Design review: a minibinder for a Thermaceae PepSY domain-containing protein

Target, a PepSY domain-containing protein from Thermaceae: MGLEQALEVAQRYLEQRPEPYKAELKYKRREGWLVWEFRLGGFEVWVDAQNGRVNYLRPRPIPPHARRPHLPFQQALSLARTLVPQVEKLELKPKEGLLIWEVRGGPQEIWLDAQSGRVLRRNP

Starting binder, 66 residues: QDEDEDEGEDDEEVLITNLNALESMRKTGYPQRHIDLLTKNLKFLYENASGFSESAKELFNEVMSQ

Structure prediction before any mutation:
Amino acid sequence: MGLEQALEVAQRYLEQRPEPYKAELKYKRREGWLVWEFRLGGFEVWVDAQNGRVNYLRPRPIPPHARRPHLPFQQALSLARTLVPQVEKLELKPKEGLLIWEVRGGPQEIWLDAQSGRVLRRNP
Amino acid sequence: QDEDEDEGEDDEEVLITNLNALESMRKTGYPQRHIDLLTKNLKFLYENASGFSESAKELFNEVMSQ
Repeated sequence: MGLEQALEVAQRYLEQRPEPYKAELKYKRREGWLVWEFRLGGFEVWVDAQNGRVNYLRPRPIPPHARRPHLPFQQALSLARTLVPQVEKLELKPKEGLLIWEVRGGPQEIWLDAQSGRVLRRNP
Repeated sequence: QDEDEDEGEDDEEVLITNLNALESMRKTGYPQRHIDLLTKNLKFLYENASGFSESAKELFNEVMSQ
């Protein structure tokens, strides 16, 4: 199950359409679950990537830097897709005095400036 | 290093965080399906991890007996 399908599941479960400030594909070893972990709308939500069910939900306050991002999730996702074949992580976070969208796809890690969308770092 | 703030949380920290979240959800009047899902996950963690402090065990028993 892809990121956008899983996001729609999370939004339907919440009965709201908030944009996330974190989406990450994770393997939860204790549970044996491959999940899309989202942070959105004041919640943390895990959507099972294999069966599409919501496996976990709890309140998680939105940090101040994520309440009104200049570059919103969907625009950051579009940019990330031009840079990595599959986006496995997209997270808004402060780093080194800047606000960035951290992108991961396979072995690649990229930092996008959260205002401009410019690539600040790319590794490898 | 690319450490996620959530990665590397120990089982006791996770238990306490989720117990406090469950109590907050009950007080706020969250939908029962949300409360039930977190309750299930808390029971799974408690049953499948070890090394909890006595205070963590007391909190679990208090919260889950409601």

The site is a strand surface that includes target F43, V54, N55, Y56, L57 and P59, bordered by helical Y13 and loop residues E15, R30 and E31. The binder lays two helices against it and extends an acidic N-terminal loop toward target lysines and arginines. All structures and effects on binding described here come from computation, and none has been measured. Each variant is compared with the template, the best design up to that point. Mutations are always in the binder, and the residues they contact belong to the target.

Variant 1. L37I changes a helix 2 leucine that packs against target V54, N55 and Y56. The modelled interaction gets weaker, and the template stays. The binder shifts, with I37 touching Y13, V54 and Y56 but no longer N55. Branching close to the backbone probably fits this strand surface less well.

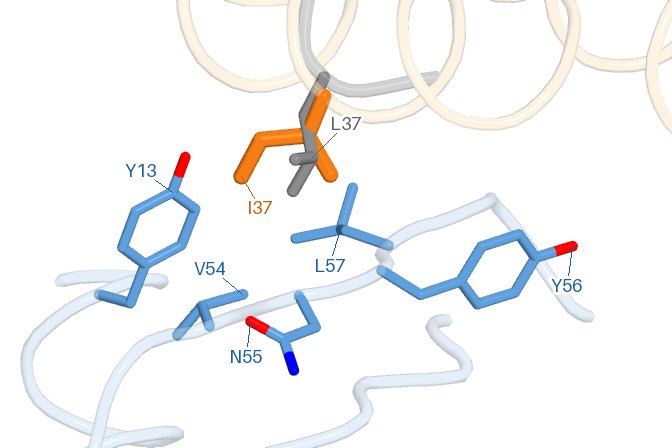
L37I beside target Y13, V54, N55, Y56 and L57, with the old side chain gray, the new one orange and target residues blue. Each close-up shows one of several predicted models, with close polar atoms joined by dashes; the discussion ignores those that don't recur across predictions.

Variant 2. R33K replaces a helix 2 arginine that packs on target Y13, hydrogen-bonds to its backbone and forms a salt bridge with E15. The modelled interaction strengthens, so this becomes the template. K33 also packs on Y13, hydrogen-bonds to it and pairs with E15. Elsewhere, binder E9 gains a bridge to target R60, while binder D6 loses one to R39. Such similar contacts do not clearly explain the gain.

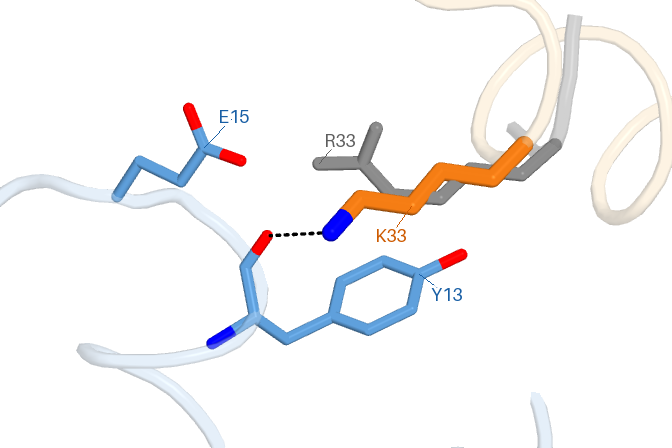
R33K with target Y13 and E15.

Variant 3. D6N neutralizes an N-terminal loop aspartate that pairs with target K22 but lies near the like charge of E91. Modelled binding is essentially unchanged, and the mutation is not kept. N6 has no stable contact, while binder E7 picks up target K26, which may compensate.

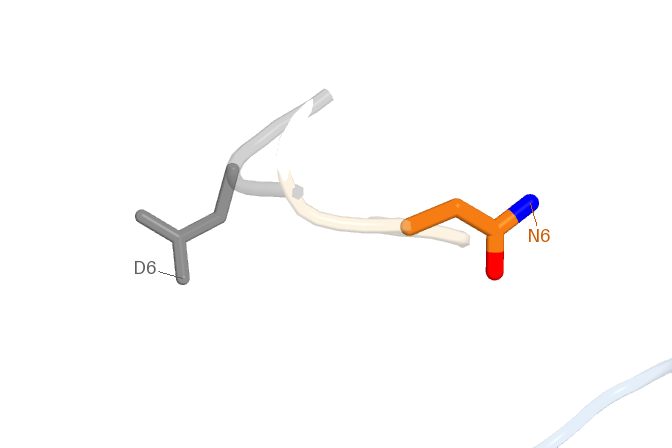
D6N, with the old binder overlaid on the new pose and no target residue close enough to draw.

Variant 4. E7D shortens the neighbouring glutamate, which bridges to target R39 and R60. The modelled interaction holds about level, leaving the template in place. D7 loses both bridges, but binder D6 takes over R39. The acids of this loop appear able to stand in for one another.

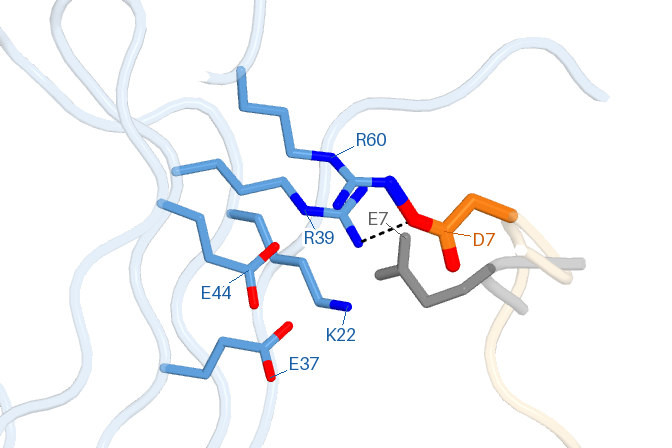
E7D with target K22, E37, R39, E44 and R60.

Variant 5. E9Y puts an aromatic ring in place of a loop glutamate paired with target R58 and R60. The result is a weaker modelled interaction, and E9 stays. Y9 finds no lasting partner, and the binder moves, with binder N18 leaving target R58 and binder A21 leaving P59. New packing elsewhere apparently cannot replace these contacts and the two salt bridges.

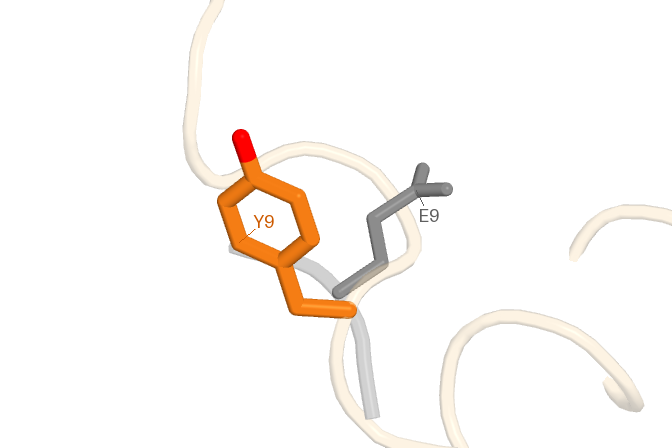
E9Y, with the old binder overlaid on the new pose and no target residue within drawing range.

Variant 6. A21P alters a helix 1 alanine resting on target P59. The modelled interaction gets much weaker, and the variant is dropped. No reliable pose emerges, so its contacts cannot be read. Proline lacks the backbone NH that a helix needs and probably distorts helix 1.

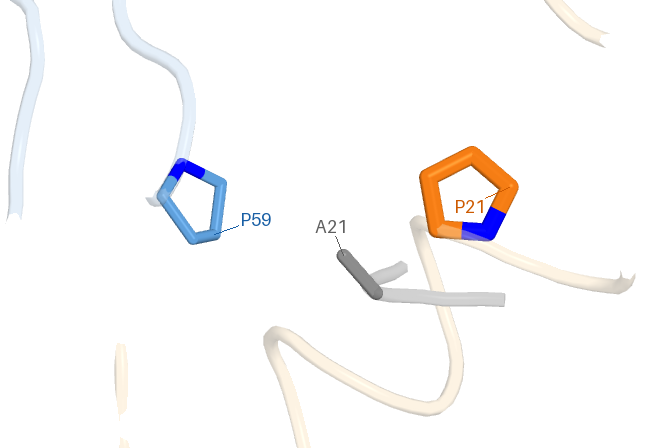
A21P near target P59, with the variant overlaid on the earlier design's pose.

Variant 7. N18D adds a negative charge to a helix 1 residue that packs on target R58. This strengthens the modelled interaction and is carried forward. D18 keeps the packing and adds a salt bridge to R58, while binder D6 regains target R39. Adding a complementary charge with almost no change in shape is the likely benefit.

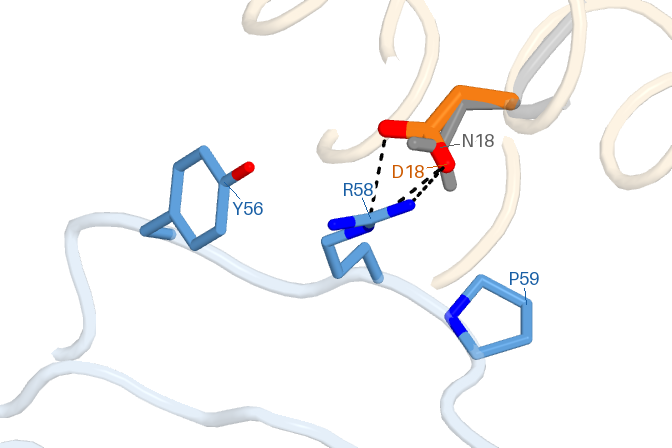
N18D with target Y56, R58 and P59.

Variant 8. F44N exchanges a helix 2 phenylalanine, packed against target R30 and E31, for a small polar residue. Modelled binding weakens sharply, so F44 is retained. N44 makes no persistent contact, the pose changes, and binder E9 loses its bridges to target R58 and R60. The ring probably steadies the binder by covering the nonpolar stems of R30 and E31.

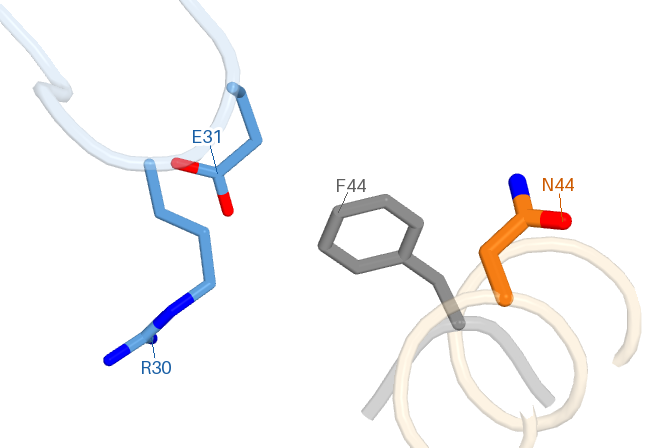
F44N with target R30 and E31.

Variant 9. D6A, E7V and L38A come together. In the template, D6 pairs with target R39 and R60 near E91, E7 grazes K26, and L38 in helix 2 packs on R58. The modelled interaction is much weaker, and none is kept. A6 and V7 have no stable contacts, and A38 only brushes L57. Removing two adjacent acids may defeat the loop's ability to compensate, but the lost leucine could matter as much.

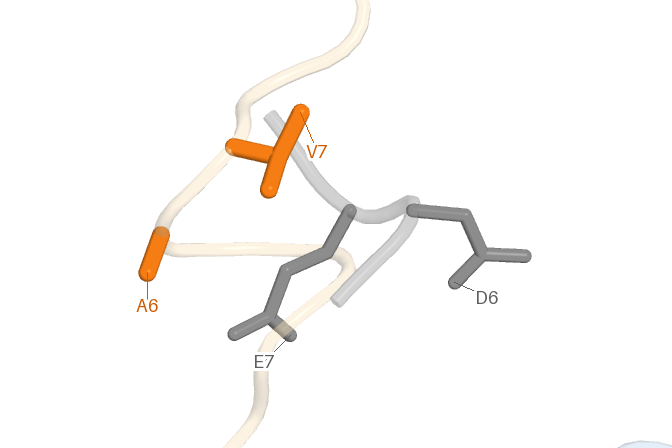
D6A and E7V, with the old binder overlaid on the new pose and no target residue near enough to show.

Variant 10. T17R lengthens a helix 1 residue that only skims target R58. A stronger modelled interaction makes this the new template. R17 hydrogen-bonds to Y56 and packs along R58 despite their like charges. As the binder shifts, its D18 moves from R58 to hydrogen-bond and pack with Y56, and its E9 gives up R58 and R60. The added engagement of Y56 seems to outweigh those losses.

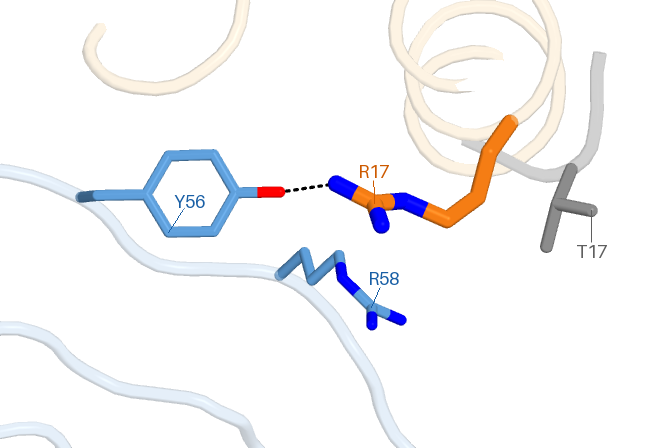
T17R with target Y56 and R58.

Variant 11. D11E, R17Q and D18L alter three helix 1 residues: D11 pairs with target R30, R17 and D18 both hydrogen-bond to Y56, and R17 also packs on R58. Together they weaken the modelled interaction greatly, and the template stands. E11 keeps the R30 bridge, Q17 scarcely reaches R58, and L18 packs on R58. Losing both hydrogen bonds to Y56 is a plausible cause, though no mutation is isolated.

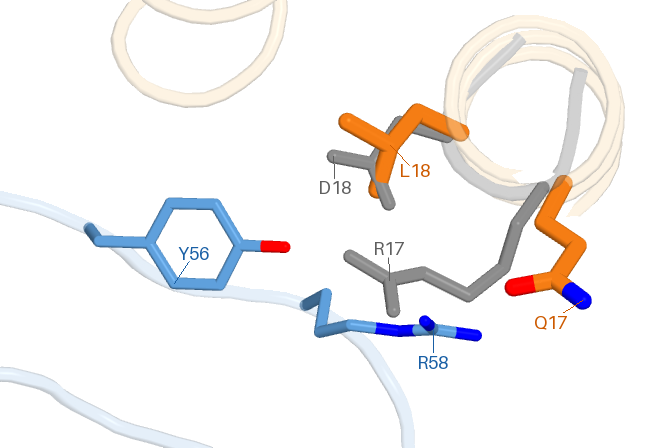
D18L and R17Q with target Y56 and R58.

Variant 12. I16V trims a helix 1 residue with no steady target contact. It makes little difference to the modelled interaction and is not adopted. V16 also stays clear of the target, which probably explains the indifference.

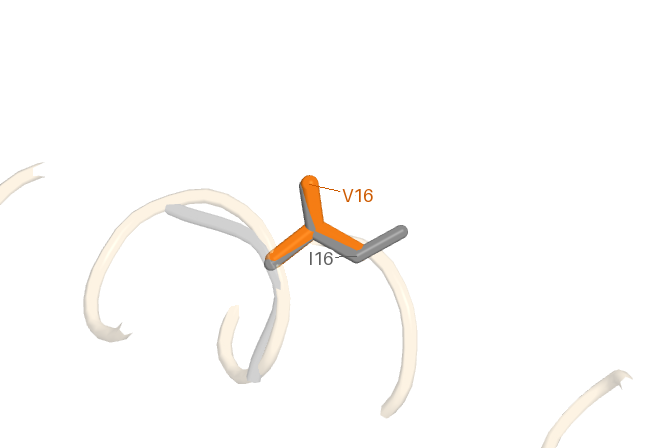
I16V, with no target residue close enough to draw.

Variant 13. V14I, R17A and L37I are combined. V14 lightly touches target R30, R17 engages Y56 and R58, and L37 lies on V54, N55 and Y56. The modelled interaction becomes far weaker, and all three are discarded. I14 has no stable contact, A17 loses the Y56 hydrogen bond, and I37 again trades N55 for Y13. In the shifted pose, binder K33 loses its bonds to target Y13 and E15. Variants 1 and 10 suggest that positions 37 and 17 both contribute.

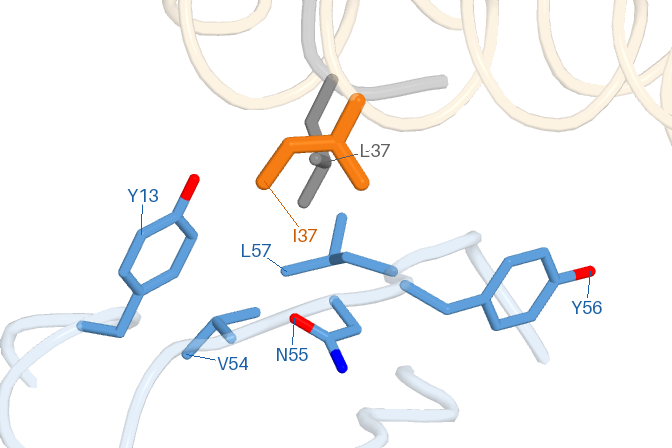
L37I with target Y13, V54, N55, Y56 and L57.

Variant 14. L38R introduces a charge at a helix 2 leucine that now packs on target Y56. The modelled interaction suffers a large drop, so L38 stays. R38 still packs on Y56, and the contacts alone do not account for the result. A positive charge may be costly in this leucine's place, close to target R58.

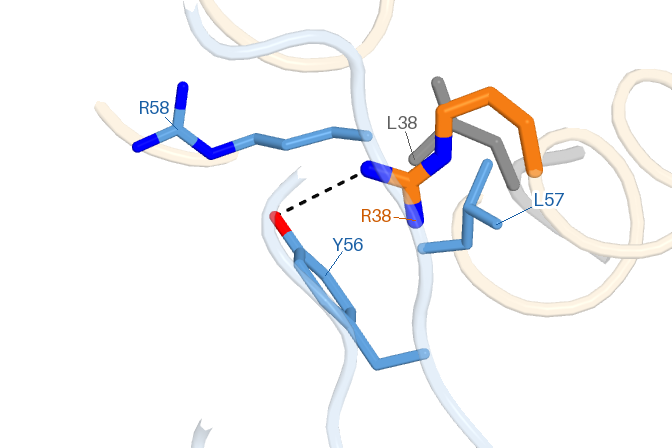
L38R with target Y56, L57 and R58.

Variant 15. P31K replaces a proline in the loop between the helices that has no steady target contact. The modelled interaction is about the same, and the template is unchanged. K31 forms a salt bridge with E15, but binder L37 loses its packing on target V54, possibly cancelling the benefit.

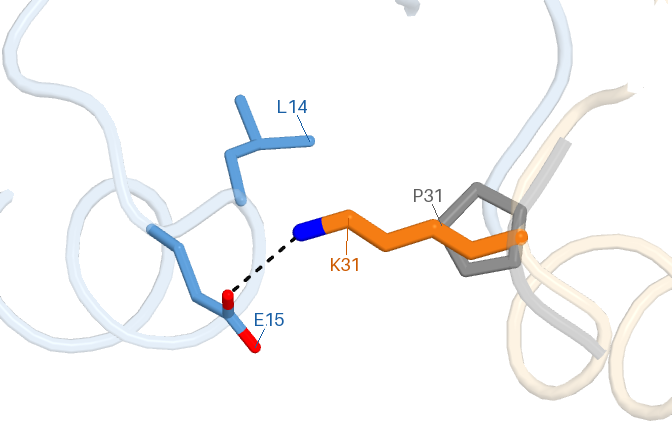
P31K with target L14 and E15.

Variant 16. V14E, P31K and H34E are made together. V14 grazes target R30, P31 has no regular partner, and H34 in helix 2 packs on Y13 and L57. The modelled interaction gets stronger, and all three are kept. Binder E14 pairs with R30, though near target E31. Binder K31 bridges to E15 and hydrogen-bonds to the backbone of target L14, while binder E34 packs on F43 and L57. Since P31K alone changed little, the gain probably needs at least one of the glutamates, but their shares are unresolved.

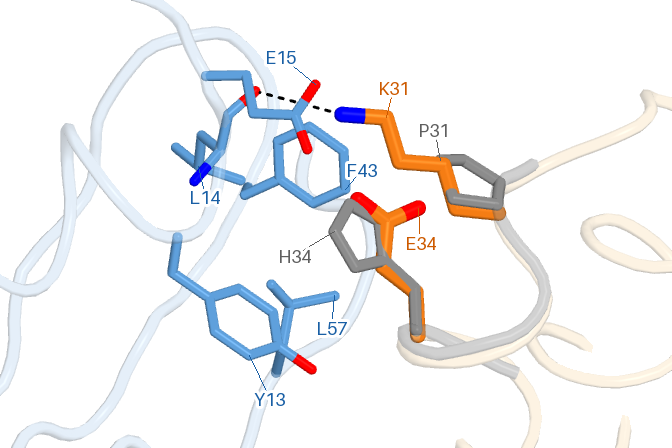
H34E and P31K with target Y13, L14, E15, F43 and L57.

Variant 16 is the best design overall, carrying V14E, T17R, N18D, P31K, R33K and H34E. Its predicted interface is confident, and its modelled interaction is much stronger than that of the starting binder.

Final binder: QDEDEDEGEDDEEELIRDLNALESMRKTGYKQKEIDLLTKNLKFLYENASGFSESAKELFNEVMSQ

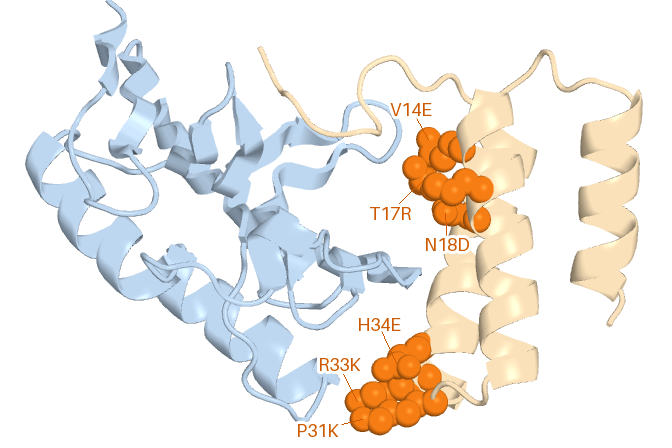
The final complex, with the target pale blue, the binder pale orange and side chains that differ from the start as orange spheres.

The predictions favor a binder that surrounds target Y56, with hydrogen bonds from binder R17 and D18 and packing from L37, L38 and N41. They favor leucine at binder positions 37 and 38, and a large nonpolar side chain such as F44 against target R30 and E31. Binder M25 and Y30 cover target P59 in the final model, although neither is varied here.

Around this core, the favored design matches charges: acids at binder 11 and 14 face target R30, lysines at 31 and 33 face target E15, and the acidic N-terminal loop meets the basic patch that includes R39, R58 and R60. That loop tolerates D6N or E7D singly, and an extra salt bridge does not always improve predicted binding. The models argue against proline at binder 21, isoleucine at 37, arginine at 38, asparagine at 44 and tyrosine at 9, and against combinations that strip adjacent loop acids or the hydrogen bonds to target Y56.